The target was a bromodomain-containing protein from Digenea.

Target sequence: MATSRADITEVQLGRELLEALLSRANSHLTYLFMDEIDPEALGLRDYRKVVKEPMWLNKMIEKFSDGTYQNIREFVCDFRLMLLNCYRYNGVSSRIGRSAEKLELLFEQKLQLMSP

Starting binder sequence: MSKGEKAKKYRKEVEKILAKLKKSEGKGLEIIEELAAVMAEAGKDAKEPLKEVKIFVMKFFMTLDDDEALEYKKEIIKEAEEAIKDLKKMEKEN

Backbone model:
Amino acid sequence: MATSRADITEVQLGRELLEALLSRANSHLTYLFMDEIDPEALGLRDYRKVVKEPMWLNKMIEKFSDGTYQNIREFVCDFRLMLLNCYRYNGVSSRIGRSAEKLELLFEQKLQLMSP
Amino acid sequence: MSKGEKAKKYRKEVEKILAKLKKSEGKGLEIIEELAAVMAEAGKDAKEPLKEVKIFVMKFFMTLDDDEALEYKKEIIKEAEEAIKDLKKMEKEN
């Protein structure tokens, strides 16, 4: 019996991780990262210059839904990219940077618990 | 839940949080975090009424300037009052 490329357990684990992060208990953290940053609405003159590859939680949800992610590492890279963009633009000492650090801790703890 | 019932629920939650924020000293970070959680729960159901509140919440979290953060707190209060008026209109619509 041929090994199926449709063994999507890894992608399903990534989707479940994201769903756990999006629980109501974490909304005060995830709210800040749900949608694409709109630099004009927020008055951020240099955002696009500093952040070359924007990433946000609703985009990751879409990438799971349309089958873009082929493995969990692709999702993990996107999640980390989102946080790195925040640190790079806002700094770790900003309130949003501190929220990103809390979200990072939660993400990495959940990821570690899923892996043997 | 109907659209009007959801609007009433979120309006009541915003009113409770706004009352706490008005009474708070300093920046009110934990209270603004509560507001962010309510806005996340409301999602698209109250997107338009909460649009300006979200802008100033984001600005509050992004600024490194404490005086700017206090001004954004004032703007959050102002915009939350306007959002409550808009949510009351939605409660009356079908």

All structures and binding outcomes here came from computational prediction, and none was measured.

## Design 1: M62L

M62L was predicted to reduce affinity sharply compared with the starting binder, the first baseline. In binder helix 3, M62 lay against target L42, L44 and I96, and leucine kept those partners. Binder F61 lost a backbone hydrogen bond to target R95, while binder D66 gained a salt bridge to that arginine. These changes hardly explained so large a drop, but branched leucine may have fitted this hydrophobic patch less well than flexible methionine.

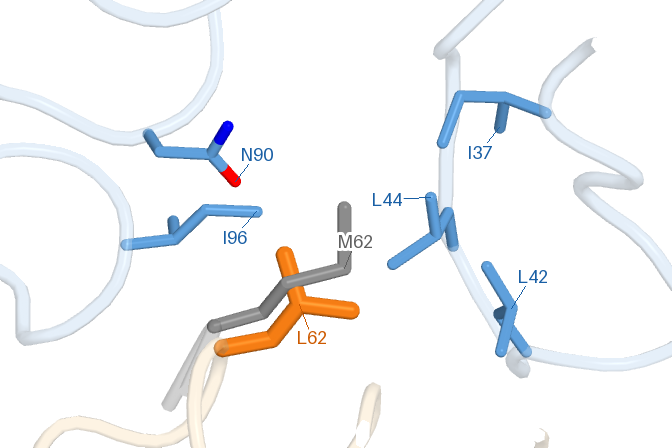
M62L is shown with the old side chain in gray, the new one in orange, and target I37, L42, L44, N90 and I96 in blue. Dashes in these pictures mark polar contacts in a single prediction; only those that persist from model to model count as bonds in the text.

## Design 2: M58A

With M58A applied, predicted binding was greatly reduced. M58, also in helix 3, had rested on target L32, whereas alanine touched target L42 instead. Around target R95, binder K27 and D66 gained contacts, while binder L29 lost its packing and F60 its backbone hydrogen bond. Removing most of the side chain probably left a hydrophobic surface poorly covered.

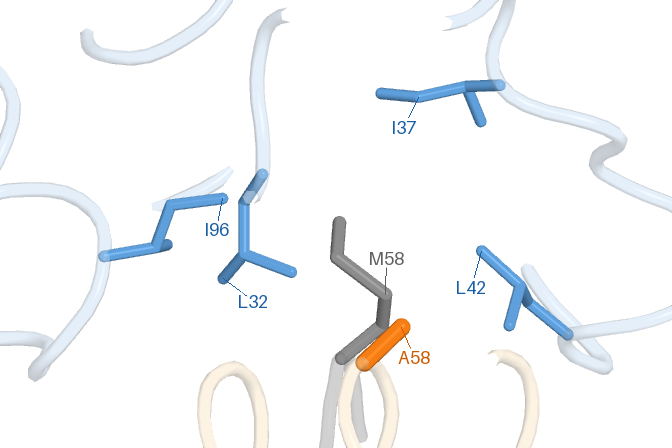
M58A is shown with target L32, I37, L42 and I96.

## Design 3: A69I

The calculation for A69I gave weaker binding. In binder helix 4, alanine only grazed target R95, while isoleucine pressed against it. Binder F60 and T63 both lost their backbone hydrogen bonds to that arginine, suggesting that the added bulk had disturbed its position. A new contact can cost more than it brings.

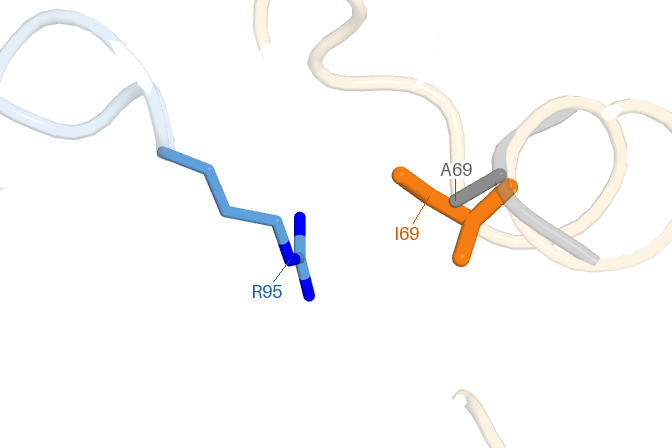
A69I is shown beside target R95.

## Design 4: K27R

Carrying K27R, the binder formed a predicted interaction that roughly matched the baseline's. This loop lysine had placed a positive charge near target R95; the new arginine made no lasting target contact. Binder D66 gained its salt bridge to R95, while binder L29 and F60 lost their packing and hydrogen bond there, respectively. These shifts either balanced out or mattered little.

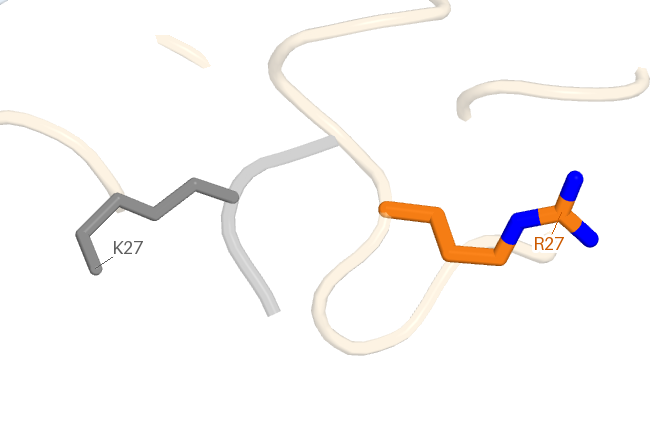
K27R is shown with the old binder laid onto the new pose and no target residue near enough to draw.

## Design 5: K59L

The verdict on K59L was neutral for predicted binding. Both side chains at this helix 3 position leaned on target L42, and binder I55 now joined that contact. Lysine has a long hydrocarbon stem, which may already have supplied what leucine could offer.

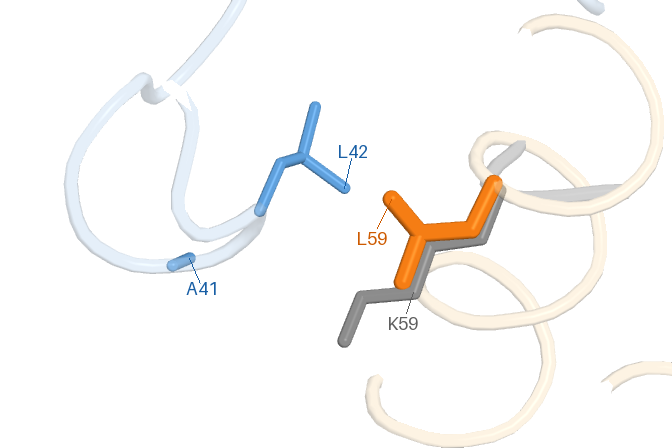
K59L is shown with target A41 and L42.

## Design 6: E33K

E33K was predicted to reduce affinity relative to the baseline. In binder helix 2, both residues lay against target H28, but lysine brought a positive charge close to target K102, making repulsion a plausible cause. At target R95, binder K27 replaced L29 as a packing partner, and the binder's D66 salt bridge appeared again.

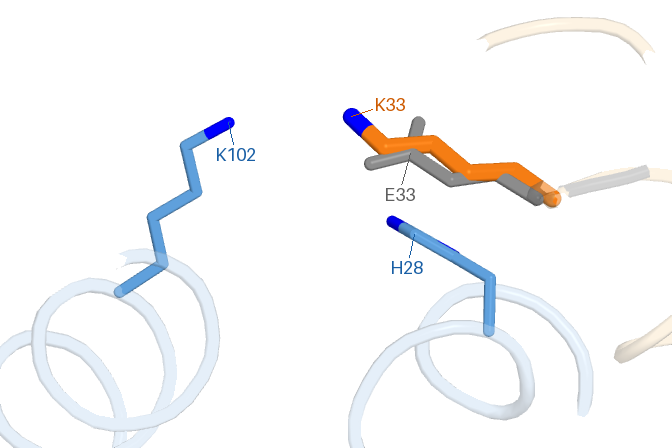
E33K is shown with target H28 and K102.

## Design 7: L64A

With L64A applied, predicted binding was enhanced, and this design became the baseline. The leucine, in the loop after helix 3, had touched target S94; alanine had no persistent contact. Binder K9 came near the like-charged target R24, and binder D66 paired with target R95. That salt bridge had also appeared in poorer designs, so it was not a sufficient explanation. Perhaps removing a bulky nonpolar group beside a polar serine let the loop settle.

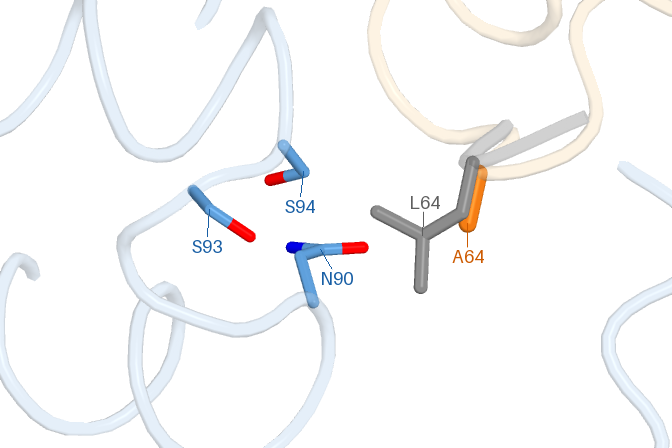
L64A is shown with target N90, S93 and S94.

## Design 8: L87I

The calculation for L87I, made on the L64A baseline, gave essentially unaltered binding. Neither residue at this helix 4 position made a stable contact with the target, so exchanging two similar hydrophobic side chains probably had little to act on.

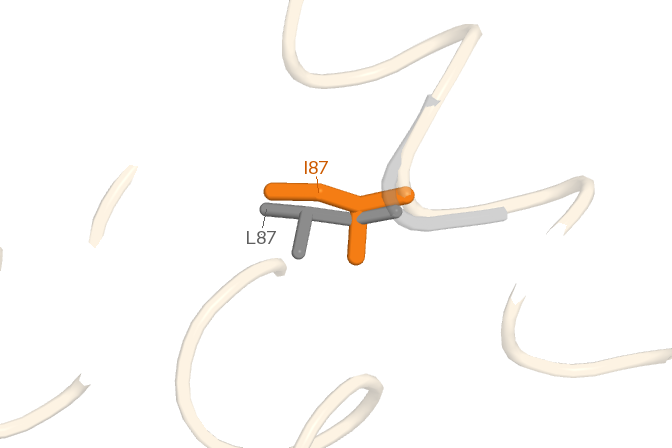
L87I is shown with no target residue close enough to draw.

## Design 9: A36I

Carrying A36I, the binder formed a stronger predicted interaction than the baseline did. Alanine in helix 2 had touched only target Y31, whereas isoleucine reached both Y31 and H28. The larger side chain probably filled available space against the two rings. Binder K9 also ceased to sit near target R24. The baseline now carried L64A + A36I.

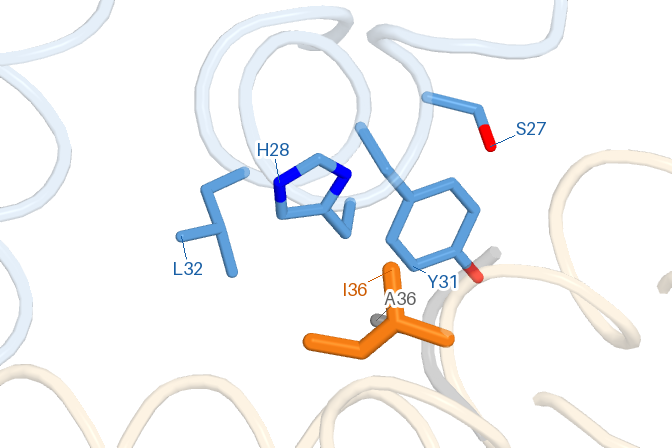
A36I is shown with target S27, H28, Y31 and L32.

## Design 10: A37G

A37G was judged neutral for predicted binding. Alanine and glycine at this helix 2 position both merely brushed target S27. Glycine tends to destabilize helices, but no cost was apparent here, and the lost methyl group seemed to contribute little to the interface.

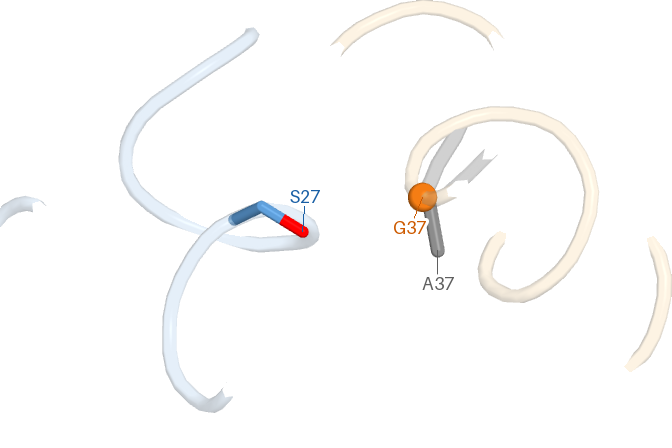
A37G is shown beside target S27.

## Design 11: A40I

A40I was predicted to reduce affinity steeply from the baseline. One helical turn beyond binder position 36, alanine sat against target Y31. Isoleucine touched target S27 as well, but binder I36 lost its contact with target H28. The same substitution that had helped a turn earlier probably lacked room here and pushed helix 2 out of its close fit.

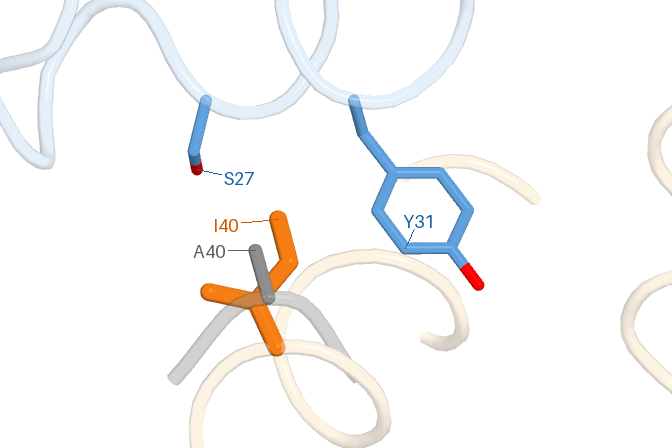
A40I is shown with target S27 and Y31.

## Design 12: F61M

With F61M applied, predicted binding was maintained. Like phenylalanine, methionine in helix 3 nestled against target L32, R95 and I96 and kept the backbone hydrogen bond to I96. Binder I36 gained contact with target L32 and binder M62 with target N90, while binder E33 left target H28. An aromatic ring therefore seemed dispensable when another large hydrophobic group took its place.

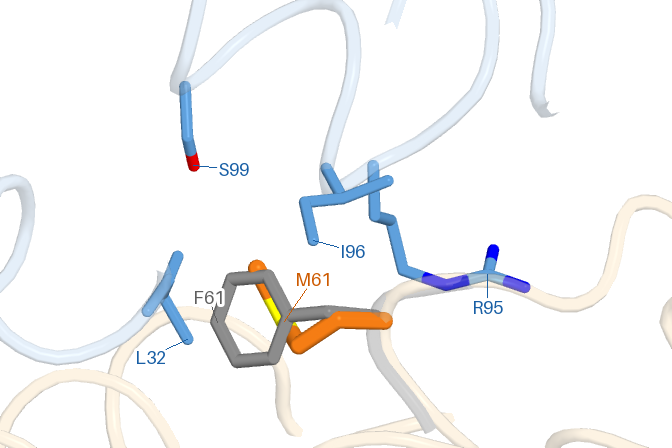
F61M is shown with target L32, R95, I96 and S99.

## Design 13: M58E

The calculation for M58E gave weaker binding. In this baseline, M58 spanned target L32 and L42, but glutamate reached only L42, and binder E33 lost contact with target H28. A carboxylate is a poor partner for leucines. Both alanine and glutamate had now given up the L32 contact, suggesting that this position needed length and hydrophobic character together.

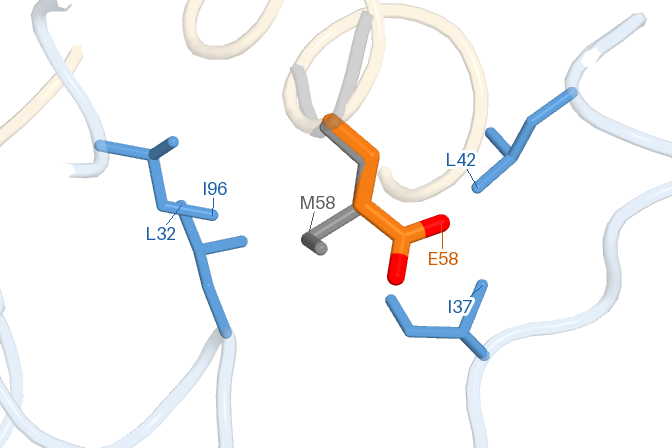
M58E is shown with target L32, I37, L42 and I96.

## Design 14: F61G

Carrying F61G, the binder formed a far weaker predicted interaction than the baseline did. Glycine made backbone hydrogen bonds to both target R95 and I96, but the packing against those residues and target L32 vanished. Binder I36 also lost target H28, and binder F60 its hydrogen bond to R95. Since methionine had been tolerated, hydrophobic bulk was probably what mattered, and backbone bonds could not replace it.

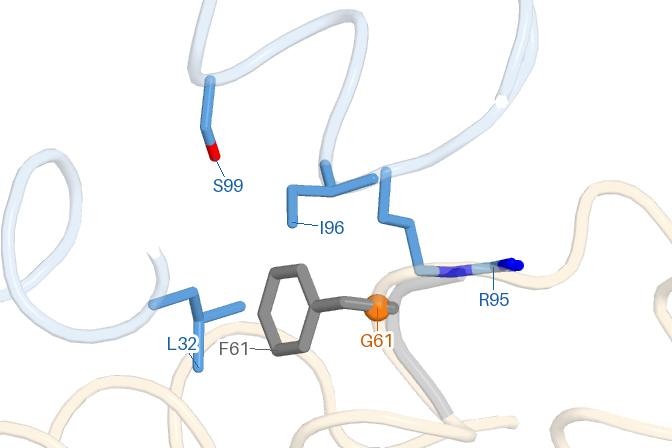
F61G is shown with target L32, R95, I96 and S99.

## Design 15: K27P

The verdict on K27P was no real change in predicted binding. Proline removed the loop's positive charge near target R95 and scarcely touched that residue. A backbone hydrogen bond to R95 was gained at binder F61 and another lost at F60. As with K27R, the result suggested that the original charge repulsion had cost little.

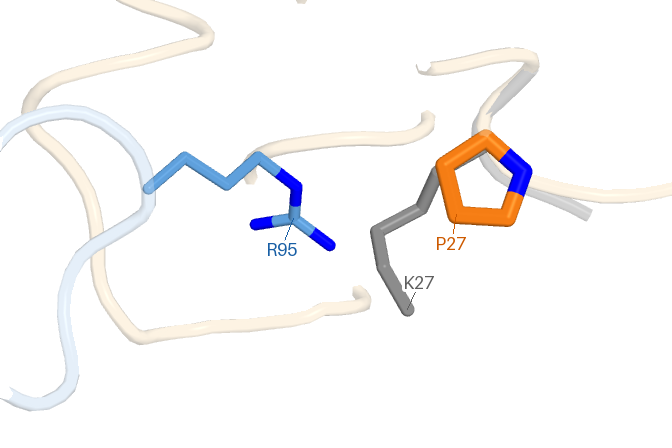
K27P is shown beside target R95.

## Design 16: K9M

K9M was predicted to preserve the baseline's affinity. Neither lysine nor methionine at this helix 1 position held a contact with the target. The earlier approach to target R24 had already disappeared, so there was presumably no repulsion left to relieve.

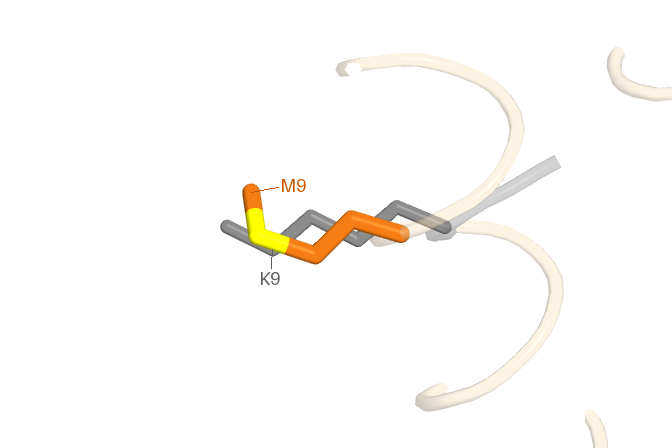
K9M is shown with no target residue within drawing range.

## The resulting binder

The best design was L64A + A36I. It had a confidently modelled interface and was predicted to bind more tightly than the starting binder.

Final binder sequence: MSKGEKAKKYRKEVEKILAKLKKSEGKGLEIIEELIAVMAEAGKDAKEPLKEVKIFVMKFFMTADDDEALEYKKEIIKEAEEAIKDLKKMEKEN

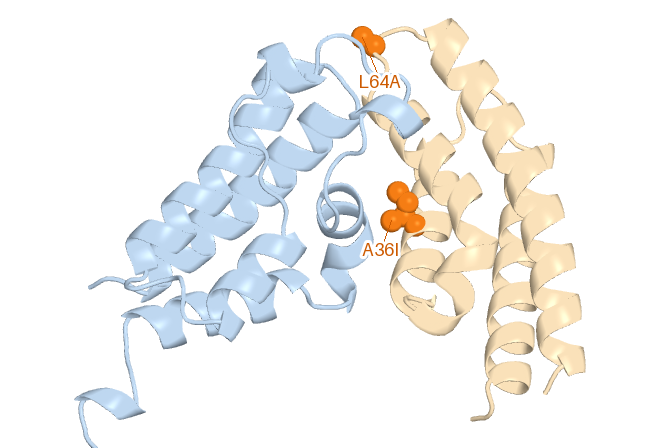
The whole final complex is shown with the target in pale blue, the binder in pale orange, and the side chains changed by L64A + A36I as orange spheres.

## What the predictions favored

The predictions favored a hydrophobic center on binder helix 3, facing target L32, L42, L44 and I96. Methionine was preferred at binder position 58 over alanine or glutamate, and at 62 over even leucine. Position 61 needed a large nonpolar side chain, with phenylalanine and methionine both serving.

Along binder helix 2, size had to suit the space around target H28 and Y31: isoleucine at 36, but alanine at 40. Glutamate was preferred to lysine at binder position 33, near target K102. Alanine was also favored at binder position 64 near target S94, and at 69 beside target R95.

The final model also held target R95 through the backbones of binder F60 and T63 and a salt bridge from D66. Binder M39 and K54 lay against target Y31, and K54 paired with target D35, though none of these five binder residues was tested by mutation. Binder positions 9, 27, 37, 59 and 87 tolerated the substitutions tried. The changes to avoid were hollowing out, reshaping or charging the hydrophobic center, adding bulk at 40 or 69, and placing a positive charge at 33.